Designing a minibinder against an RNase III domain

The target is an RNase III domain-containing protein from Bacillota. Its site is mostly helical, with hydrophobic side chains lying among charged ones.

Target sequence: MDNEKIRLKMTELQEKIGYQFSDINWLSAAMKSEKIEVRNVGKNHKEYTNEGLATVGDAVLKAVISDFLYKGGVTRKGEITTRKSELENNKSFRKIMTDKKLIEYAYNNEYFQSDNPPKHKQVVNKKHDPYIEAIVGAVYYDAGFDKTKKWIIEWLLPLLEKYRLNN

Starting binder, 64 residues: MKKVTENQKDQLRYLLWKMYRKLLKKHPEDDDAAFRLYMRLIKEINEVEDEEGYEELKRILESV

Structure prediction before any mutation:
């Protein structure tokens, strides 16, 4: 894969998500989806290269939403839990990825999804979508918690709310 | 003269989120307009510098 093409694509993507990276390689890591074989987790199984970053992003997103709600006066455990789980769902993440055309920036060692790869090589993971949470992880490592919280509230949260209520 | 703190701006952001949720629920066919209003008001919250601006934004956000 051509590194200059990757850099140009990620520069376009950062404009779409409203965050200017200090180190754009974090965004590249979030959007790279290459299968790897993992042997240290019991039987051999496969995961995608950006799923570790997505795990970090999941934790950060939960913390940001909880902090936002608590500081806003939602202090009861059950209400925080309910509001958080309503906003954090794979259906909303997938809708953001498709409607904002962010899935086109997903790539592996061979191609970008925007290159219309053969159907058997396309990204097909309907049970979980690592990209939104991987991007959150990328912003977190680039900017730290407070700036990530600000970006989530400014860009991600209104989209999560919009797509939650439209279904 | 007191300057607006980030904690005060966080309060405004929470009020904005509450207003936005009400607009999306009450006017689901106008969700793009509600989203654009959210984005516009976020910029105003980020730019507020004094208590007068803070109180005016708070009043607007609570009036919905």
């Amino acid at each position: 894969m051509d590194n200059e093409k990757i850099r140009l694509k990620m520069t376009e993507l950062q404009e779409k998500i409203g965050y200017q990276f200090s180190d754009i390689n974090w965004l590249s890591a979030a959007m790279k989806s290459e299968k790897i074989e993992v042997r240290n987790v019991g039987k051999n199984h496969k995961e995608y290269t950006n799923e570790g970053l997505a795990t970090v992003g999941d934790a950060v997103l939960k913390a940001v939403i909880s902090d936002f709600l608590y500081k806003g006066g939602v202090t009861r455990k059950g209400e925080i839990t309910t509001r958080k789980s309503e906003l954090e769902n794979n259906k909303s993440f997938r809708k953001i990825m498709t409607d904002k055309k962010l899935i086109e920036y997903a790539y592996n060692n061979e191609y970008f999804q925007s290159d219309n790869p053969p159907k058997h090589k396309q990204v097909v993971n309907k049970k979980h979508d690592p990209y939104i949470e991987a991007i959150v992880g990328a912003v977190y490592y680039d900017a730290g918690f407070d700036k990530t919280k600000k970006w989530i509230i400014e860009w991600l949260l209104p989209l999560l709310e919009k797509y939650r209520l439209n279904n | 003269m007191k300057k607006v703190t980030e904690n005060q701006k966080d309060q405004l952001r929470y009020l904005l989120w509450k207003m936005y949720r009400k607009l999306l629920k009450k006017h689901p066919e106008d969700d793009d307009a509600a989203f654009r209003l959210y984005m516009r008001l976020i910029k105003e919250i980020n730019e507020v510098e004094d208590e007068e601006g803070y109180e005016e934004l708070k009043r607007i956000l609570e009036s919905v």

The binder sets two helices against target residues that include Phe68, Ile153, Pro158 and Glu161. Every structure and every change in binding described here is predicted, not measured. Each design edits the best design so far and is compared with it.

1. Q: What does D10E+P28A, in helix 1 and a loop, do to the starting binder? A: Predicted binding is about the same, so the start stays. Binder Glu10, a longer acid, keeps the salt bridge Asp10 makes with target Lys149. Ala28 gives up only the proline's glancing contact with target Asn166.

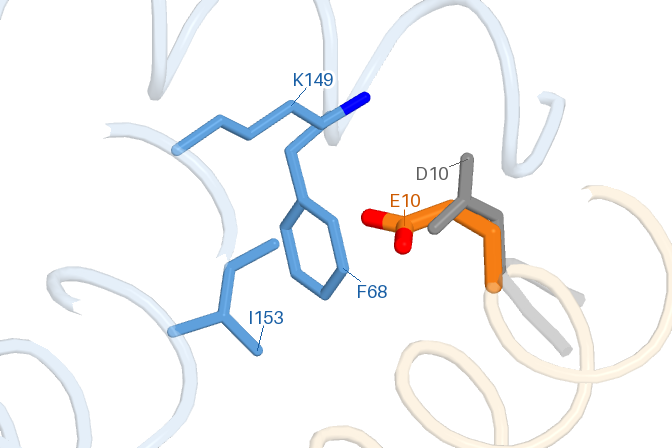
D10E near target Phe68, Lys149 and Ile153, with the old side chain gray, the new one orange and target residues blue. Dashes in these pictures mark polar contacts in a single prediction; a bond that most other predictions lack is treated as absent in the text.

2. Q: How does F35L+Y38I, in helix 2, fare? A: It gives a large predicted loss. Binder Phe35 rests against target Pro158 and Leu159, which Leu35 only grazes. Binder Tyr38 meets target Pro158 and hydrogen-bonds to the backbone of target Ile153, while Ile38 makes no lasting contact. The smaller side chains probably cannot cover this patch.

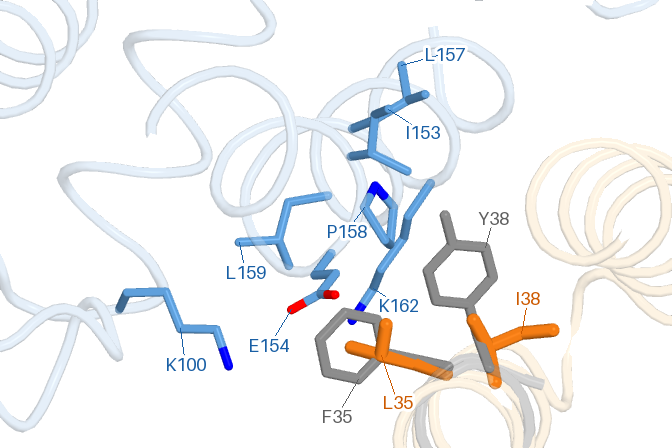
F35L+Y38I near target Ile153, Pro158 and Leu159.

3. Q: What comes of D31W+N46Q, also in helix 2? A: The pair is expected to hurt binding. Binder Trp31 leans on target Asn166 but loses the aspartate's hydrogen bond to it and contact with target Lys162. Binder Gln46 merely brushes target Glu154, Asn46's hydrogen-bond partner. Either lost bond could contribute.

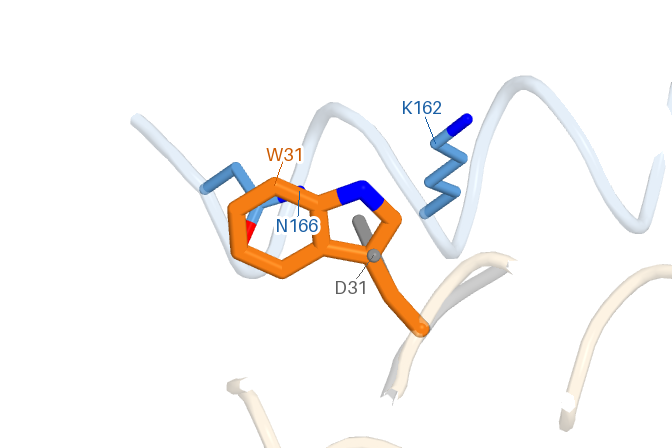
D31W near target Lys162 and Asn166.

4. Q: What happens with F35M+Y38Q? A: This design underperforms in silico by a wide margin. Both new binder side chains reach target Pro158, but Met35 loses target Leu159, and Gln38 misses the backbone of target Ile153. Flexible chains seem poor substitutes for the rings, even with binder Asp31 now bridging to target Lys162.

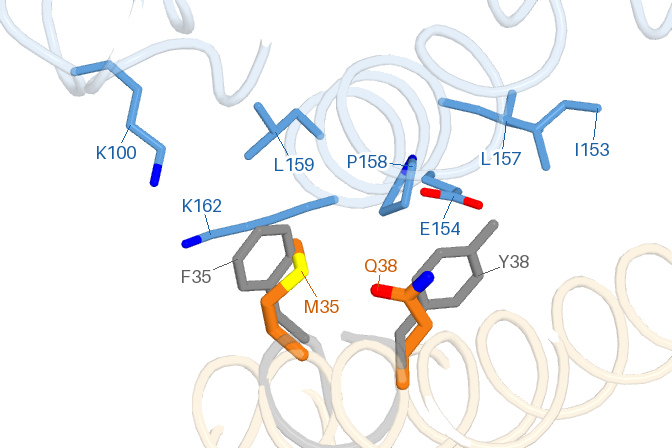
F35M+Y38Q near target Ile153, Pro158 and Leu159.

5. Q: Where does Y14H+R21L, in helix 1, leave the binder? A: Predicted binding hardly moves, and the start remains the best design so far. Binder His14 loses target Val74 but adds hydrogen bonds to the backbone of target Phe68 and Gly72. Binder Leu21 gives up the arginine's salt bridge with target Glu161, yet no longer holds a positive charge near target Arg83 and Arg164. These effects may cancel.

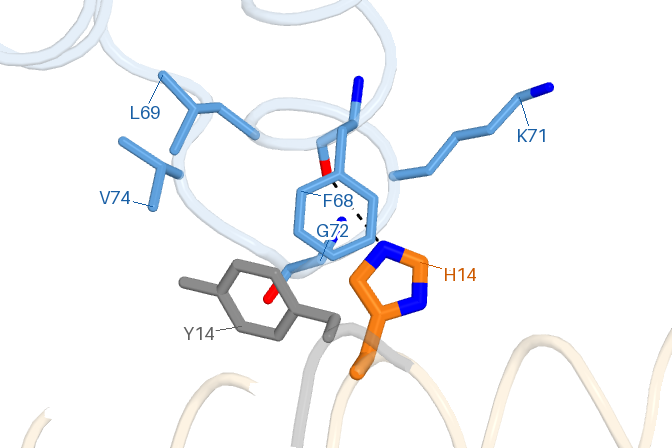
Y14H near target Phe68, Gly72 and Val74.

6. Q: What is the effect of D10Y+W17Y? A: It brings a predicted gain and becomes the best design so far. Binder Tyr10 trades the salt bridge with target Lys149 for contact with target Phe68, Lys71, Lys149 and Ile153, plus a hydrogen bond to target Asp67. Binder Tyr17 keeps the tryptophan's contacts with target Phe68 and Leu157 and adds a hydrogen bond to target Glu161. Binder Arg13 also gains a salt bridge with target Glu154. A ring with a hydroxyl plausibly suits this mixed surface, though neither edit can be credited alone.

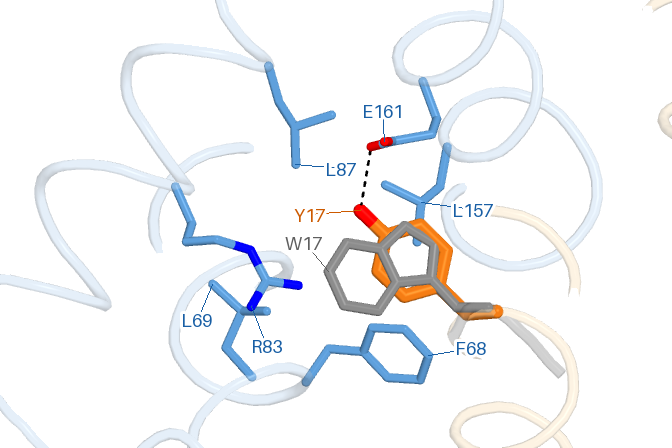
W17Y near target Phe68, Leu157 and Glu161.

7. Q: How does Y14H+D32Y compare with that design? A: The predicted loss is large, and the binder cannot be placed reliably. Binder Tyr32 has no charge to continue Asp32's salt bridge with target Lys162. His14 was tolerated in design 5, so suspicion falls on position 32, although the surrounding sequence has changed.

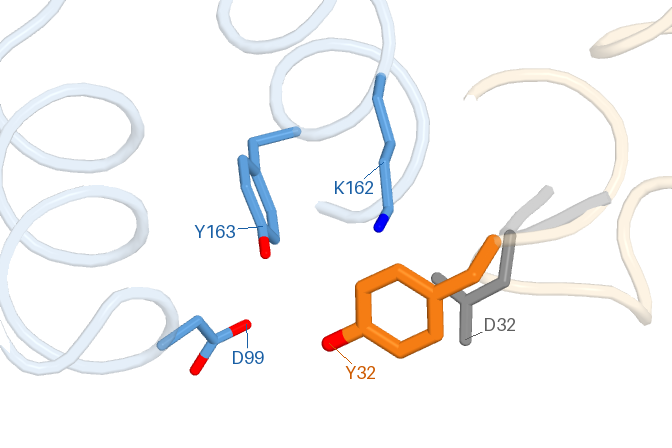
D32Y, laid onto the earlier design's pose, near target Asp99, Lys162 and Tyr163.

8. Q: What does Y10M+Y14V do? A: It comes out roughly level in silico and is not kept. Binder Met10 still touches target Phe68 and Ile153, and binder Val14 still touches target Phe68 and Gly72. Binder Lys18 gains a hydrogen bond to the backbone of that glycine. Nonpolar contact may be enough at the edited positions, without rings.

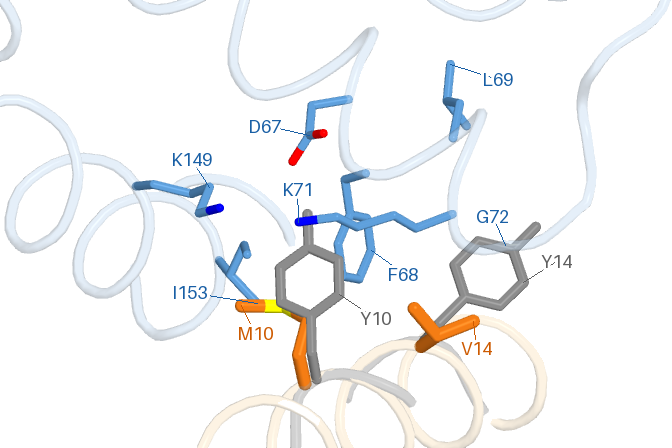
Y10M+Y14V near target Phe68, Gly72 and Ile153.

9. Q: What follows from D31Y+Y38T? A: Binding is expected to suffer badly, and no trustworthy pose emerges. The edits remove binder Asp31, which hydrogen-bonds to target Asn166, and Tyr38, which reaches the backbone of target Ile153. Threonine is probably too short for that role, but the new contacts are unknown.

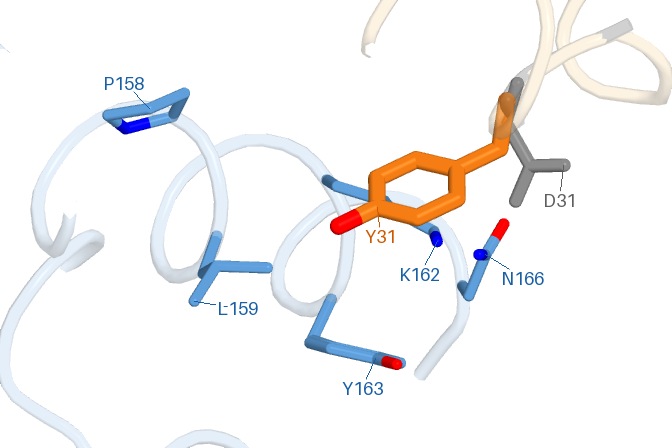
D31Y, laid onto the earlier design's pose, near target Lys162, Tyr163 and Asn166.

10. Q: How does the binder respond to Y17I+R21Y? A: It underperforms heavily in silico, and its placement is uncertain. Binder Tyr17 and Arg21 both engage target Glu161, by a hydrogen bond and a salt bridge respectively. Isoleucine cannot make the first, nor tyrosine the second. Since design 5 manages without Arg21, the lost ring at 17 or the added one at 21 may matter more.

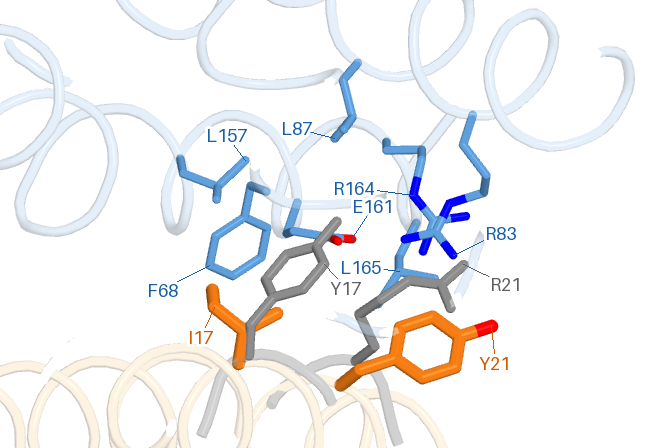
Y17I+R21Y near target Phe68, Leu157 and Glu161.

11. Q: And R21K+Y38L? A: The result is a large predicted loss, with no dependable model of the complex. Binder Lys21 retains a positive charge, while Leu38 lacks the ring and hydroxyl that tyrosine offers target Pro158 and Ile153. Earlier replacements of Tyr38 make that edit the likelier cause.

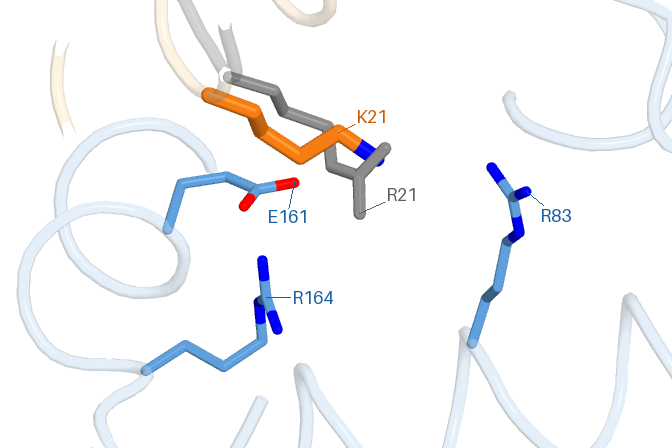
R21K near target Arg83, Glu161 and Arg164.

12. Q: What about Y14F+Y20L? A: This pair is expected to hurt considerably. Binder Phe14 keeps the tyrosine's contacts with target Phe68, Leu69 and Gly72. Binder Leu20 still meets target Pro158 and Glu161 but loses the hydrogen bond to the proline's backbone, and binder Leu24 leaves target Leu165. The contacts point toward position 20, without isolating it.

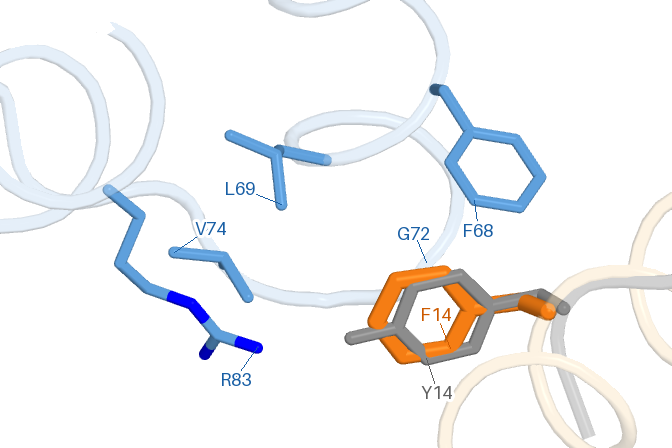
Y14F near target Phe68, Leu69 and Gly72.

13. Q: How does Y17F+Y38H turn out? A: It falls far behind in silico. Binder Phe17 keeps its neighbours but cannot hydrogen-bond to target Glu161. Binder His38 reaches target Pro158, yet loses target Glu154 and the bond to the backbone of target Ile153. Both positions remain aromatic, which suggests that at least one hydroxyl matters.

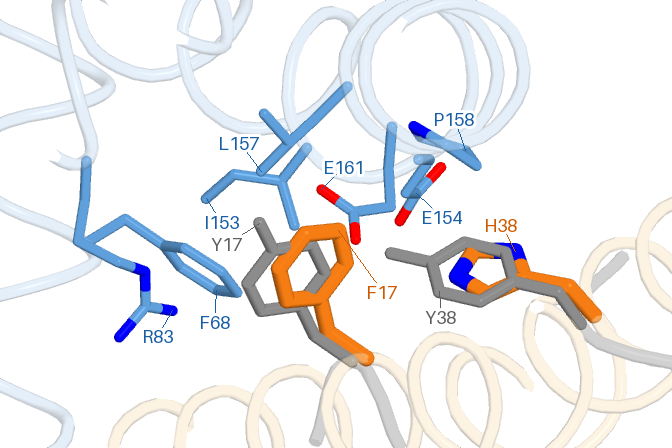
Y17F+Y38H near target Ile153, Pro158 and Glu161.

14. Q: What does R13Y+K18E, in helix 1, change? A: It outperforms the best design so far in silico and takes its place. Binder Tyr13 lies against target Phe68 and Ile153, giving up the arginine's salt bridge with target Glu154 but removing a positive charge near target Lys150. Where binder Lys18 has no stable partner, Glu18 forms a salt bridge with target Arg83. Better charge matching and the new ring may outweigh binder Tyr10's lost contacts with target Asp67, Phe68 and Lys71.

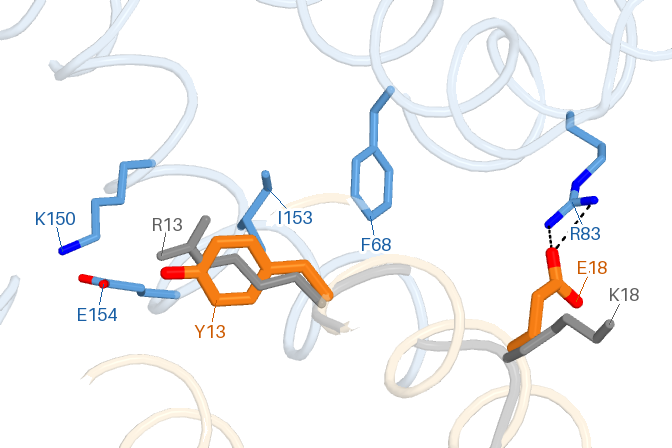
R13Y+K18E near target Phe68, Arg83, Lys150 and Ile153.

15. Q: How does Y14L+E18Q compare with the design just adopted? A: It shows a predicted loss. Binder Leu14 loses target Leu69 and Val74, though it picks up target Lys71. Neutral binder Gln18 exchanges the salt bridge with target Arg83 for a hydrogen bond to the backbone of target Gly72. Position 14 has accepted smaller residues before, so the missing charge may be responsible.

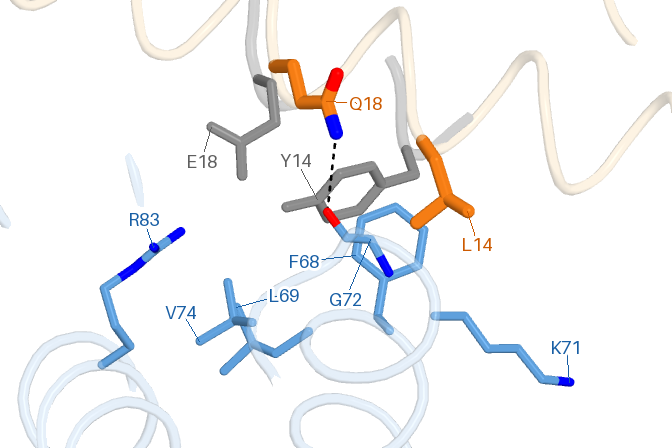
Y14L+E18Q near target Gly72, Val74 and Arg83.

16. Q: What results from E18Q+L24P? A: The pair is expected to hurt greatly. Binder Gln18 meets target Arg83 with a hydrogen bond in place of the salt bridge. Binder Pro24 loses the leucine's contacts with target Glu161, Lys162 and Leu165, and binder Asp31 replaces Asp32 in bridging to target Lys162. Proline, which lacks a backbone NH, may also distort helix 1.

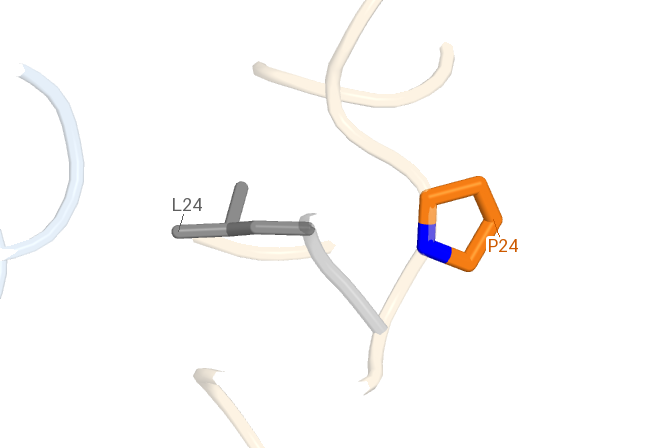
L24P, with the old binder laid onto the new pose and no target residue close enough to draw.

The best overall is design 14, carrying D10Y+R13Y+W17Y+K18E. It shows a large predicted gain over the start, and its interface is modelled with confidence.

Final sequence: MKKVTENQKYQLYYLLYEMYRKLLKKHPEDDDAAFRLYMRLIKEINEVEDEEGYEELKRILESV

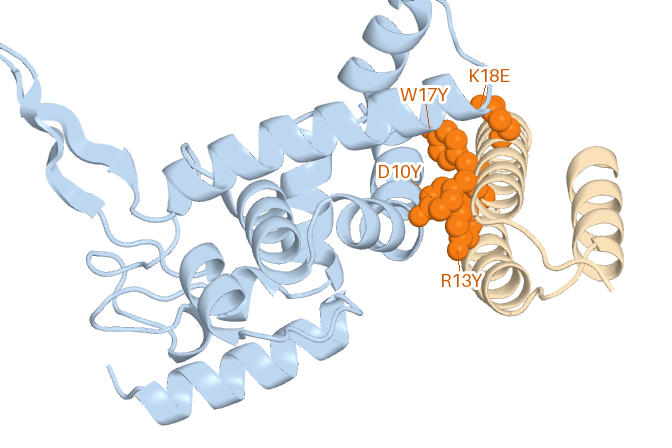
The final complex, with the target pale blue, the binder pale orange and side chains that differ from the start as orange spheres.

What does this target want? In binder helix 1, the predictions favor nonpolar contact from positions 10, 13 and 14 around target Phe68 and Ile153. Tyrosine serves at all three, though 10 and 14 tolerate some alternatives. They also favor tyrosines whose hydroxyls find partners: binder Tyr17 with target Glu161, Tyr20 with the backbone of target Pro158, and Tyr38 with the backbone of target Ile153. Binder Phe35 and Leu24 supply hydrophobic contact with target Leu159 and Leu165, respectively. Acids at binder positions 18 and 32 complement target Arg83 and Lys162.

The predictions argue against replacing Tyr38, since every design that does so loses heavily. They also discourage neutralizing those acids, placing large rings at binder position 31 or putting proline in helix 1. All edits come in pairs, so these preferences for individual positions remain inferences.